# Designing a nanobody against an SCP-2 family protein

The target is an SCP-2 sterol transfer family protein from Micromonosporaceae, or possibly one domain of it.

Target sequence: MSEVTTRFFHSLGERAPELLPRRIHGTMRFDLQRGTEISYWFIAMRHGNMVVSQDQRDADCVVHVSEALFDRFTTGEANVISAMIRTECVLDGDIPLLMMFRRFFPAAPDAIDPRRMVRERQSR

The binder is a nanobody, which uses three loops called CDR1, CDR2 and CDR3.

Starting design: DVQLVESGGGLVQPGGSLRLSCAASESISSRWSMAWYRQGPGEQRELVAVIFSNGIIKYADSVKGRFTISRDNAKNMVYLLMSNLRPEDTAVYYCNRHGHSPWGQGTQVTVSS

A model of the two together, with the target as the first chain:
Amino acid sequence: MSEVTTRFFHSLGERAPELLPRRIHGTMRFDLQRGTEISYWFIAMRHGNMVVSQDQRDADCVVHVSEALFDRFTTGEANVISAMIRTECVLDGDIPLLMMFRRFFPAAPDAIDPRRMVRERQSR
Amino acid sequence: DVQLVESGGGLVQPGGSLRLSCAASESISSRWSMAWYRQGPGEQRELVAVIFSNGIIKYADSVKGRFTISRDNAKNMVYLLMSNLRPEDTAVYYCNRHGHSPWGQGTQVTVSS
Repeated sequence: MSEVTTRFFHSLGERAPELLPRRIHGTMRFDLQRGTEISYWFIAMRHGNMVVSQDQRDADCVVHVSEALFDRFTTGEANVISAMIRTECVLDGDIPLLMMFRRFFPAAPDAIDPRRMVRERQSR
Repeated sequence: DVQLVESGGGLVQPGGSLRLSCAASESISSRWSMAWYRQGPGEQRELVAVIFSNGIIKYADSVKGRFTISRDNAKNMVYLLMSNLRPEDTAVYYCNRHGHSPWGQGTQVTVSS
């Protein structure tokens, strides 16, 4: 199991008050493929709180993806939406839950900072 | 609540064919990736085939080229066509959403020389 992935999931409860809208309720599960094995991460979201476990529980939304690609989501080296479009990960169930969950993934390392773009235009 | 029913198993000679069927409720039909699992005598349950909700299909190496998974969304059915069966394919076969533990009785496939 990846250390980066584990840290990401364990950080969610702390980060939820800032990032998870209070109106969002539901359950998600990430099925992380490694060879012939799958690791399960289950997330319950309610009233601005997140509870995380490694149980194979039924969820409203399930994301199927390789562990290697998921690690890249957690570092910002890959984008989950681009991966879905390229069929590199699969979303089952309630798509809106993933759209809200995206806030927890960091921006790409080379993403353009809006403040930096405004400053660059002004200097030209 | 019964959401998935497997059928179509039986006794077959080596080299034979069977088609397994999985009747799924509409709530889990085309919106979910579906999988077949099997468990042989004294063995751990293993994933056999997956048909993802986006249409991508994957097989375990042991069945690749011999088994075909398919789905009929209009009928809420998932199928596993098994060809060139071998004694080691003997198992109880289960259908469920991919990544979920099997819960039904399954359907027995016995390949006997």

The site spans the target's strands, including R29, H64, V90, L91 and D92, and its loops, including Q56 to D60, T87 and G93. Residues are numbered sequentially along each chain, without an antibody numbering scheme.

Every structure and binding effect here is computed, and none is measured. Each mutant is built on the best design so far and compared with it, and its substitutions carry forward only if it takes over that role.

## CDR3 and its neighbouring loops

Q: The binder's W32 rests against the target's V62, D92 and G93, while its H100 touches and hydrogen-bonds to the target's D58. What verdict would you give W to F at position 32 with H to S at position 100?

A: Unfavourable; predicted binding goes down. F32 touches only D92, while S100 bonds to D58 and the target's R29. The binder's R31 loses its backbone pairing with G93. A looser CDR1 may outweigh new bonds in CDR3, but neither substitution can be blamed individually.

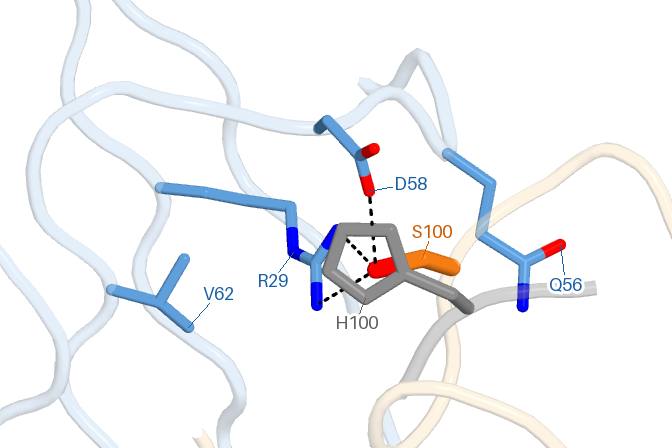
H to S at position 100, with old side chain gray, new orange, and target residues R29, Q56, D58 and V62 blue. These views use one predicted model apiece and draw its polar contacts as dashes; the discussion ignores those that don't recur across predictions.

Q: The binder's I56 lies against the target's T87, and its G99 backbone bonds to the target's R29 and Q56. How would you categorise I to V at position 56 with G to N at position 99?

A: About affinity-neutral in the prediction, so neither is kept. The shorter V56 hardly reaches T87, while N99 touches and bonds to Q56. CDR3 gains backbone bonds but loses the salt bridge from its R97 to the target's D58, so gains and losses may cancel.

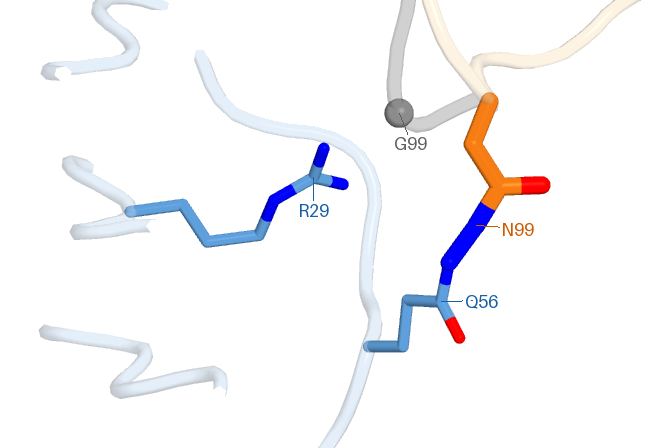
G to N at position 99 near the target's R29 and Q56, with the old binder laid onto the new pose.

Q: The binder's F52 sits against the target's H64 and V90, and its S101 grazes the target's Q56. Is binding worse or better with F to Y at position 52 and S to T at position 101?

A: Better, by prediction, and this becomes the best design so far. Y52 keeps the same partners, and T101 only brushes Q56 and D58. The binder's H98 gains a backbone bond to the target's R29, while H100 loses its bond to D58. These small shifts do not clearly explain the gain.

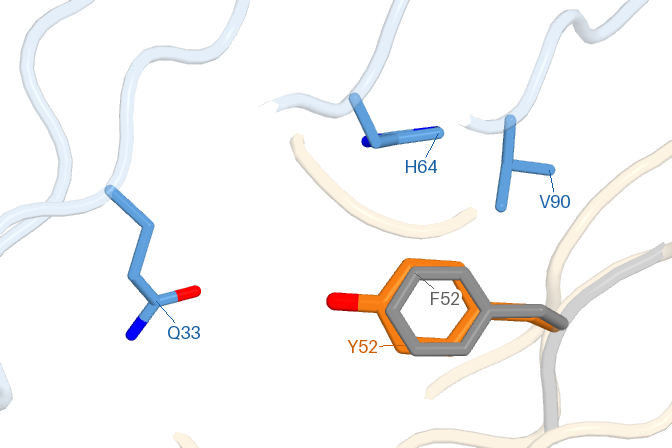
F to Y at position 52, with the target's Q33, H64 and V90.

Q: The binder's H100 now bonds to the target's R29 and leans on D58. Is binding lost with H to R at position 100?

A: Yes, predicted binding declines sharply, and no reliable bound structure emerges. Arginine might seem to suit the acidic D58, but it is probably too long here and brings positive charge close to R29.

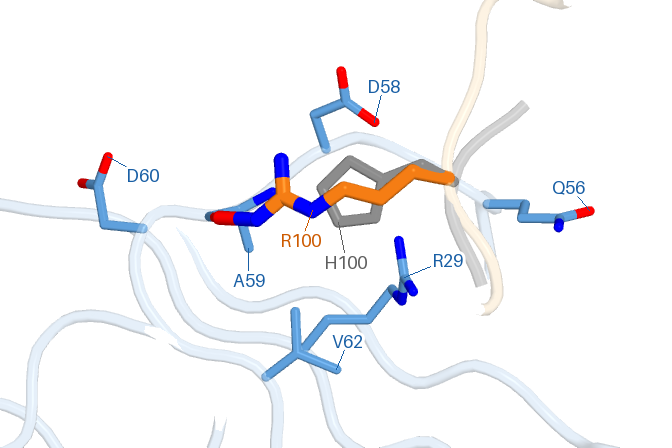
H to R at position 100, with the target's R29, Q56, D58 and D60.

Q: The binder's Y52 covers the target's H64 and V90, and its H100 meets R29 and D58. Should I expect Y to T at position 52 with H to E at position 100 to leave binding intact, or change it?

A: Expect a large change for the worse, with no dependable placement of the binder. Threonine lacks a ring to cover the patch, and glutamate may be repelled by D58. Either could be responsible.

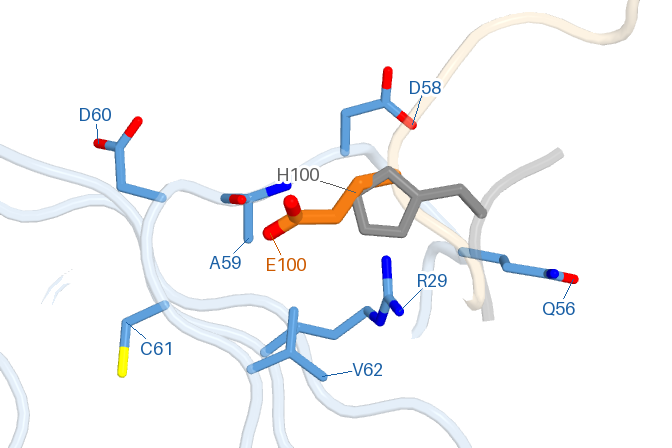
H to E at position 100, laid onto the earlier pose near the target's R29, D58 and D60.

## CDR1 and CDR3 along the target's strands

Q: The binder's R31 pairs backbone to backbone with the target's G93. Does R to Y at position 31 improve binding, or is it a liability?

A: It is a severe predicted liability, leaving the docking uncertain. Tyrosine could make the same backbone bond, so that contact does not explain the result. Arginine's flexibility or charge may matter near the target's acidic D92.

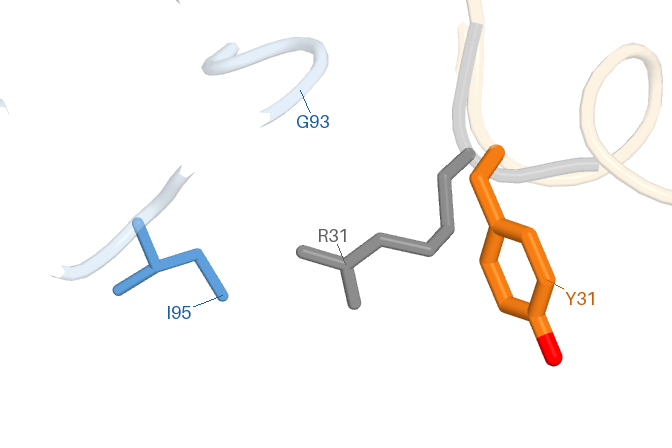
R to Y at position 31, with the target's G93 and I95.

Q: The binder's H98 touches the target's H64 and bonds to R29 through its backbone, while H100 meets R29 and D58. What is the verdict on H to Y at position 98 with H to S at position 100?

A: Favourable; predicted binding goes up, and both carry forward. Y98 keeps the old contacts, S100 bonds to D58, and the binder's S53 gains a bond to the target's L91 backbone. A larger ring beside H64 and a compact hydroxyl beside D58 may both fit well, though their shares cannot be separated.

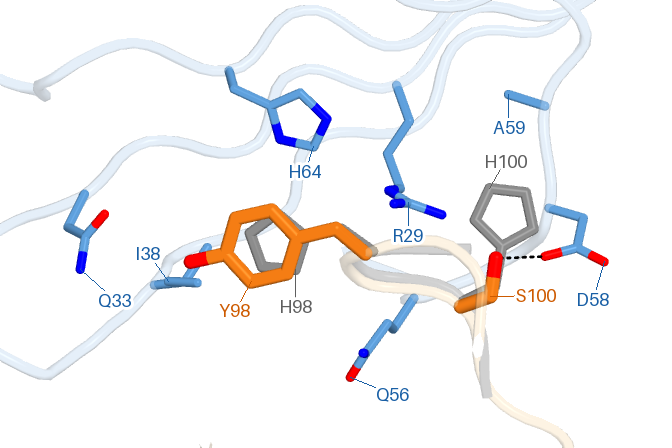
H to Y at position 98 and H to S at position 100, with the target's R29, D58 and H64.

Q: The binder's W32 rests on the target's D92 and G93, and its Y98 meets H64 and R29. Where does W to P at position 32 with Y to I at position 98 fall: affinity-enhancing, reducing or neutral?

A: Strongly affinity-reducing, as modelled. I98 keeps the same partners, but P32 scarcely reaches D92, and the binder's R31 loses its pairing with G93. Proline may distort CDR1, although removing either aromatic ring could contribute.

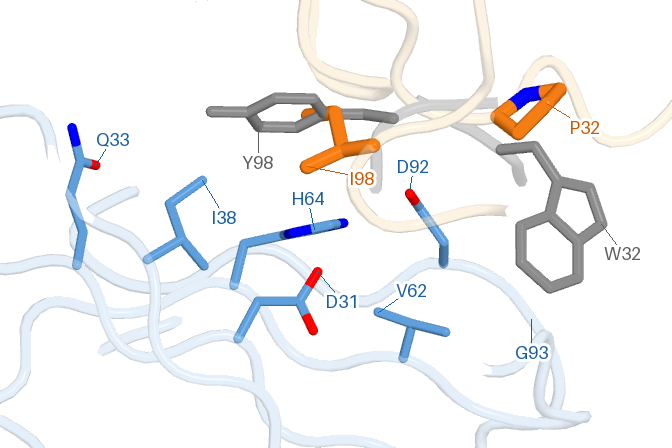
W to P at position 32 and Y to I at position 98, with the target's H64, D92 and G93.

Q: With the binder's W32 lying on the target's D92 and G93, is binding worse or better with W to N at position 32 alone?

A: Much worse, the prediction says. N32 makes only glancing contact with D92. A small polar amide apparently cannot replace the broad face of a ring over this surface.

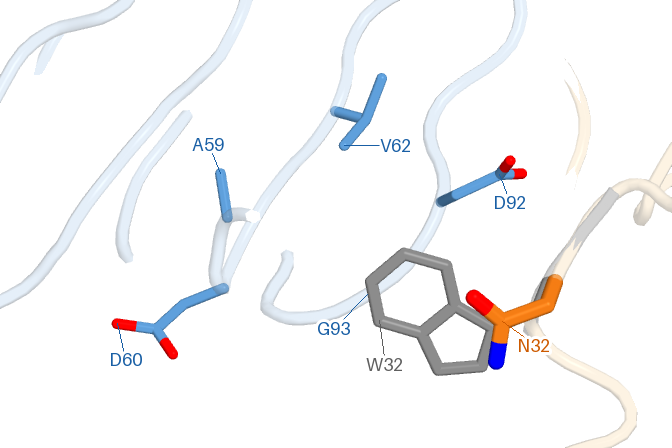
W to N at position 32, with the target's V62, D92 and G93.

## CDR2 and CDR3 beside the target's aspartates

Q: The binder's S53 bonds to the target's D92 and L91 backbone, and its S100 bonds to D58. Is binding lost with S to F at position 53 and S to R at position 100?

A: Yes, computed binding falls steeply, and no trustworthy complex forms. Phenylalanine cannot make serine's side-chain bonds. However, R100 was already damaging alone in an earlier design, so the cost of F53 is unclear.

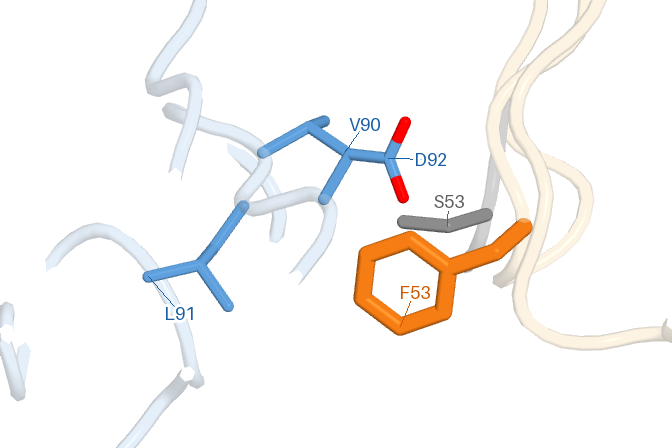
S to F at position 53, with the target's V90, L91 and D92.

Q: The binder's G99 backbone bonds to the target's Q56, and its S100 to D58. Should I expect G to Y at position 99 with S to R at position 100 to change binding?

A: Yes, expect it to be far worse, with the binder's position unresolved. Adjacent bulky side chains may crowd the loop. R100 could account for this alone, and N99 was tolerated in its mutant, so glycine need not be essential.

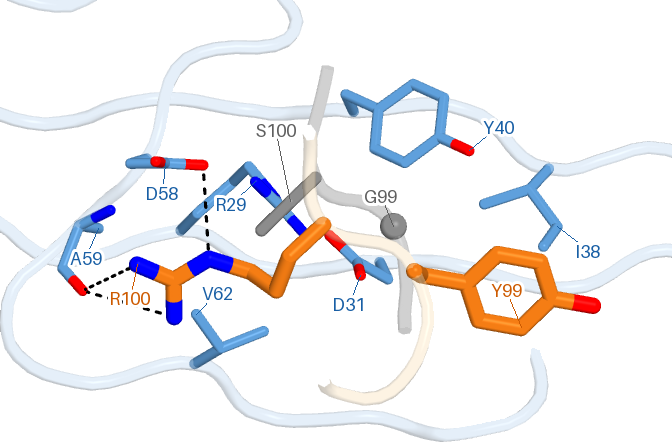
G to Y at position 99 and S to R at position 100, with the target's R29, Y40 and D58.

Q: The binder's S53 bonds to the target's L91 and D92, and its Y98 meets R29 and H64. Does S to K at position 53 with Y to H at position 98 help, or is it a liability?

A: It is a major predicted liability, with no credible docking. Earlier designs docked with H98, so suspicion falls on lysine, which may be too long for serine's close bonds despite its attraction to D92.

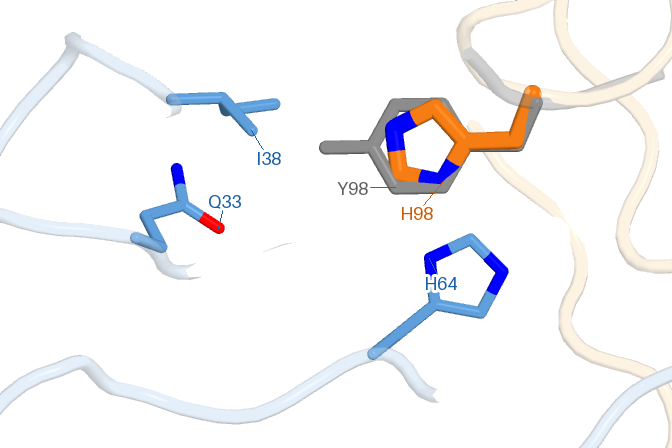
Y to H at position 98, laid onto the earlier pose near the target's Q33, I38 and H64.

## CDR1 at the target's D92

Q: The binder's W32 covers the target's D92 and G93, and its S33 bonds to D92 through both backbone and side chain. What verdict goes to W to Q at position 32 with S to K at position 33?

A: Very unfavourable; predicted binding drops, and the model settles on no firm arrangement. Losing the ring and replacing a short hydrogen-bond donor with a long one could each disrupt the fit around D92.

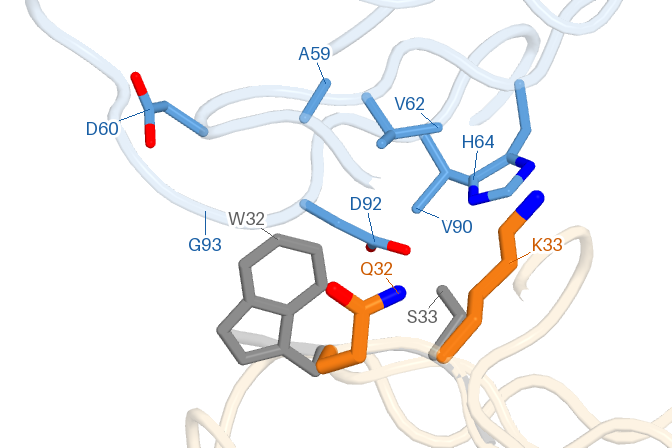
W to Q at position 32 and S to K at position 33, laid onto the earlier pose near the target's D92 and G93.

Q: The binder's W32 lies against the target's D92 and G93. How would you categorise W to F at position 32 by itself?

A: Affinity-enhancing in the prediction, making this the best design so far. F32 keeps both partners and adds the target's D60. In CDR3, R97 settles against the target's D58, S100 bonds to R29, and T101 pairs with the Q56 backbone. The smaller ring may let the binder seat more closely.

The first mutant also had F32 and S100, yet fared worse. It lacked Y52, Y98 and T101, so the surrounding residues appear to matter.

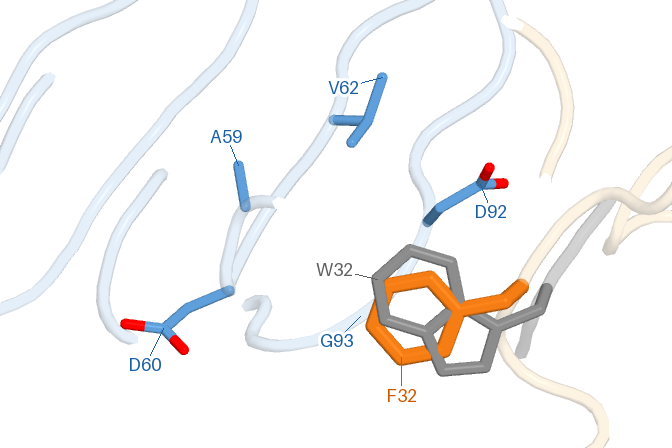
W to F at position 32, with the target's D60, V62, D92 and G93.

Q: The binder's S33 holds the target's D92 through backbone and side-chain bonds. Is binding worse or better with S to Q at position 33?

A: Far worse in the computation, which finds no convincing complex. Glutamine can also donate hydrogen bonds, so its extra length is the likely problem, as it may be for lysine here.

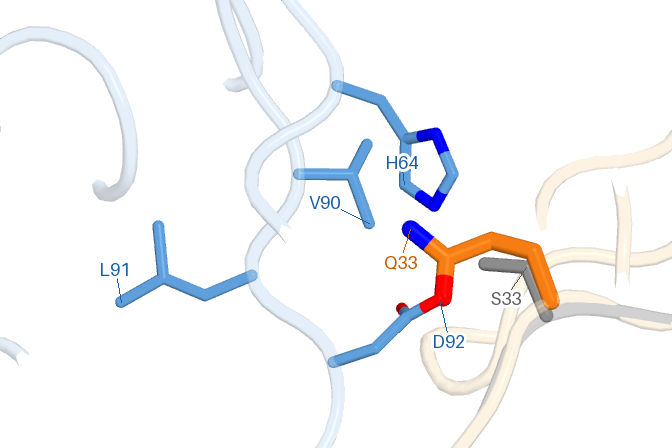
S to Q at position 33, laid onto the earlier pose near the target's H64, V90 and D92.

## CDR2 and the flanking loops

Q: The binder's Y52 rests on the target's H64 and V90, and its S53 bonds to L91 and D92. Is binding lost with Y to F at position 52 and S to M at position 53?

A: Yes, predicted binding declines. F52 keeps its partners, but M53 merely touches D92, without serine's bonds. CDR3 also loses its backbone pairing with the target's Q56. The missing serine hydroxyl is a plausible cause, though the tyrosine hydroxyl goes too.

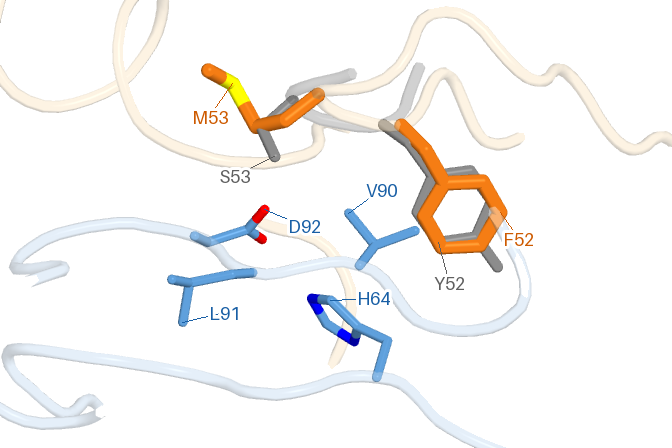
Y to F at position 52 and S to M at position 53, with the target's H64, V90, L91 and D92.

Q: The binder's Y52 spans the target's H64 and V90. Should I expect Y to L at position 52 to leave binding intact?

A: No, expect a change for the worse. L52 retains V90 but loses H64, and the binder's T101 no longer pairs with the target's Q56. An aromatic ring seems necessary to cover both residues.

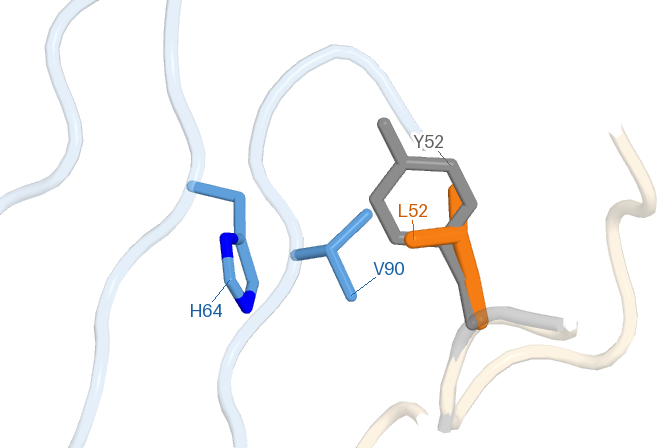
Y to L at position 52, with the target's H64 and V90.

Q: The binder's R31 touches and bonds to the target's G93, while its R97 forms a salt bridge with D58 and bonds to the A59 backbone. Is R to N at position 31 with R to V at position 97 an improvement or a liability?

A: A large predicted liability, leaving no reliable bound model. Valine cannot form the salt bridge, and both substitutions remove positive charge near acidic target residues. Either may contribute, especially since replacing R31 alone with tyrosine was also damaging.

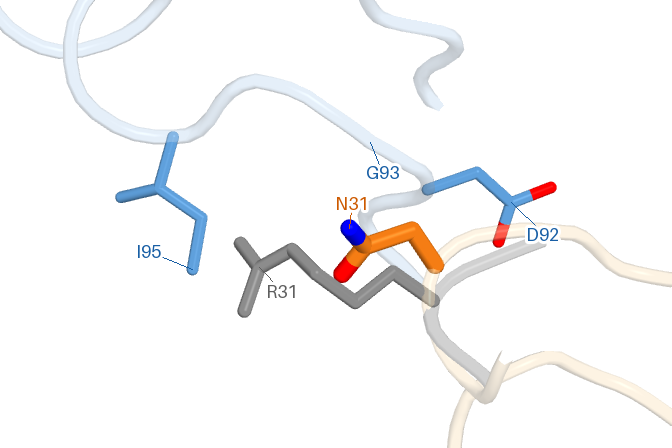
R to N at position 31, laid onto the earlier pose near the target's D92, G93 and I95.

## The whole interface

The best design overall carries W to F at position 32, F to Y at position 52, H to Y at position 98, H to S at position 100 and S to T at position 101. It is predicted to bind far better than the start, with a confidently modelled interface.

Final design: DVQLVESGGGLVQPGGSLRLSCAASESISSRFSMAWYRQGPGEQRELVAVIYSNGIIKYADSVKGRFTISRDNAKNMVYLLMSNLRPEDTAVYYCNRYGSTPWGQGTQVTVSS

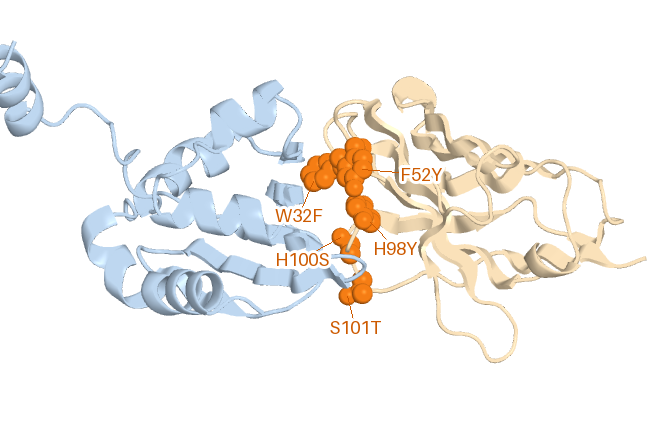
The final complex, with target pale blue, binder pale orange, and side chains that differ from the start as orange spheres.

The predictions favor small hydroxyl side chains facing this target's aspartates: binder serines at 33 and 53 for D92, and at 100 for D58 and R29. They also favor aromatic rings on the binder, with F32 over the target's D60, D92 and G93, Y52 across H64 and V90, and Y98 against H64.

The binder's R31 and R97 are worth keeping beside the target's G93 and D58, as are the backbone bonds from CDR3 to R29 and Q56. Avoid losing the rings at 32 and 52 or putting long side chains at 33, 53 or 100. Near these aspartates, a close fit appears to count for more than added positive charge.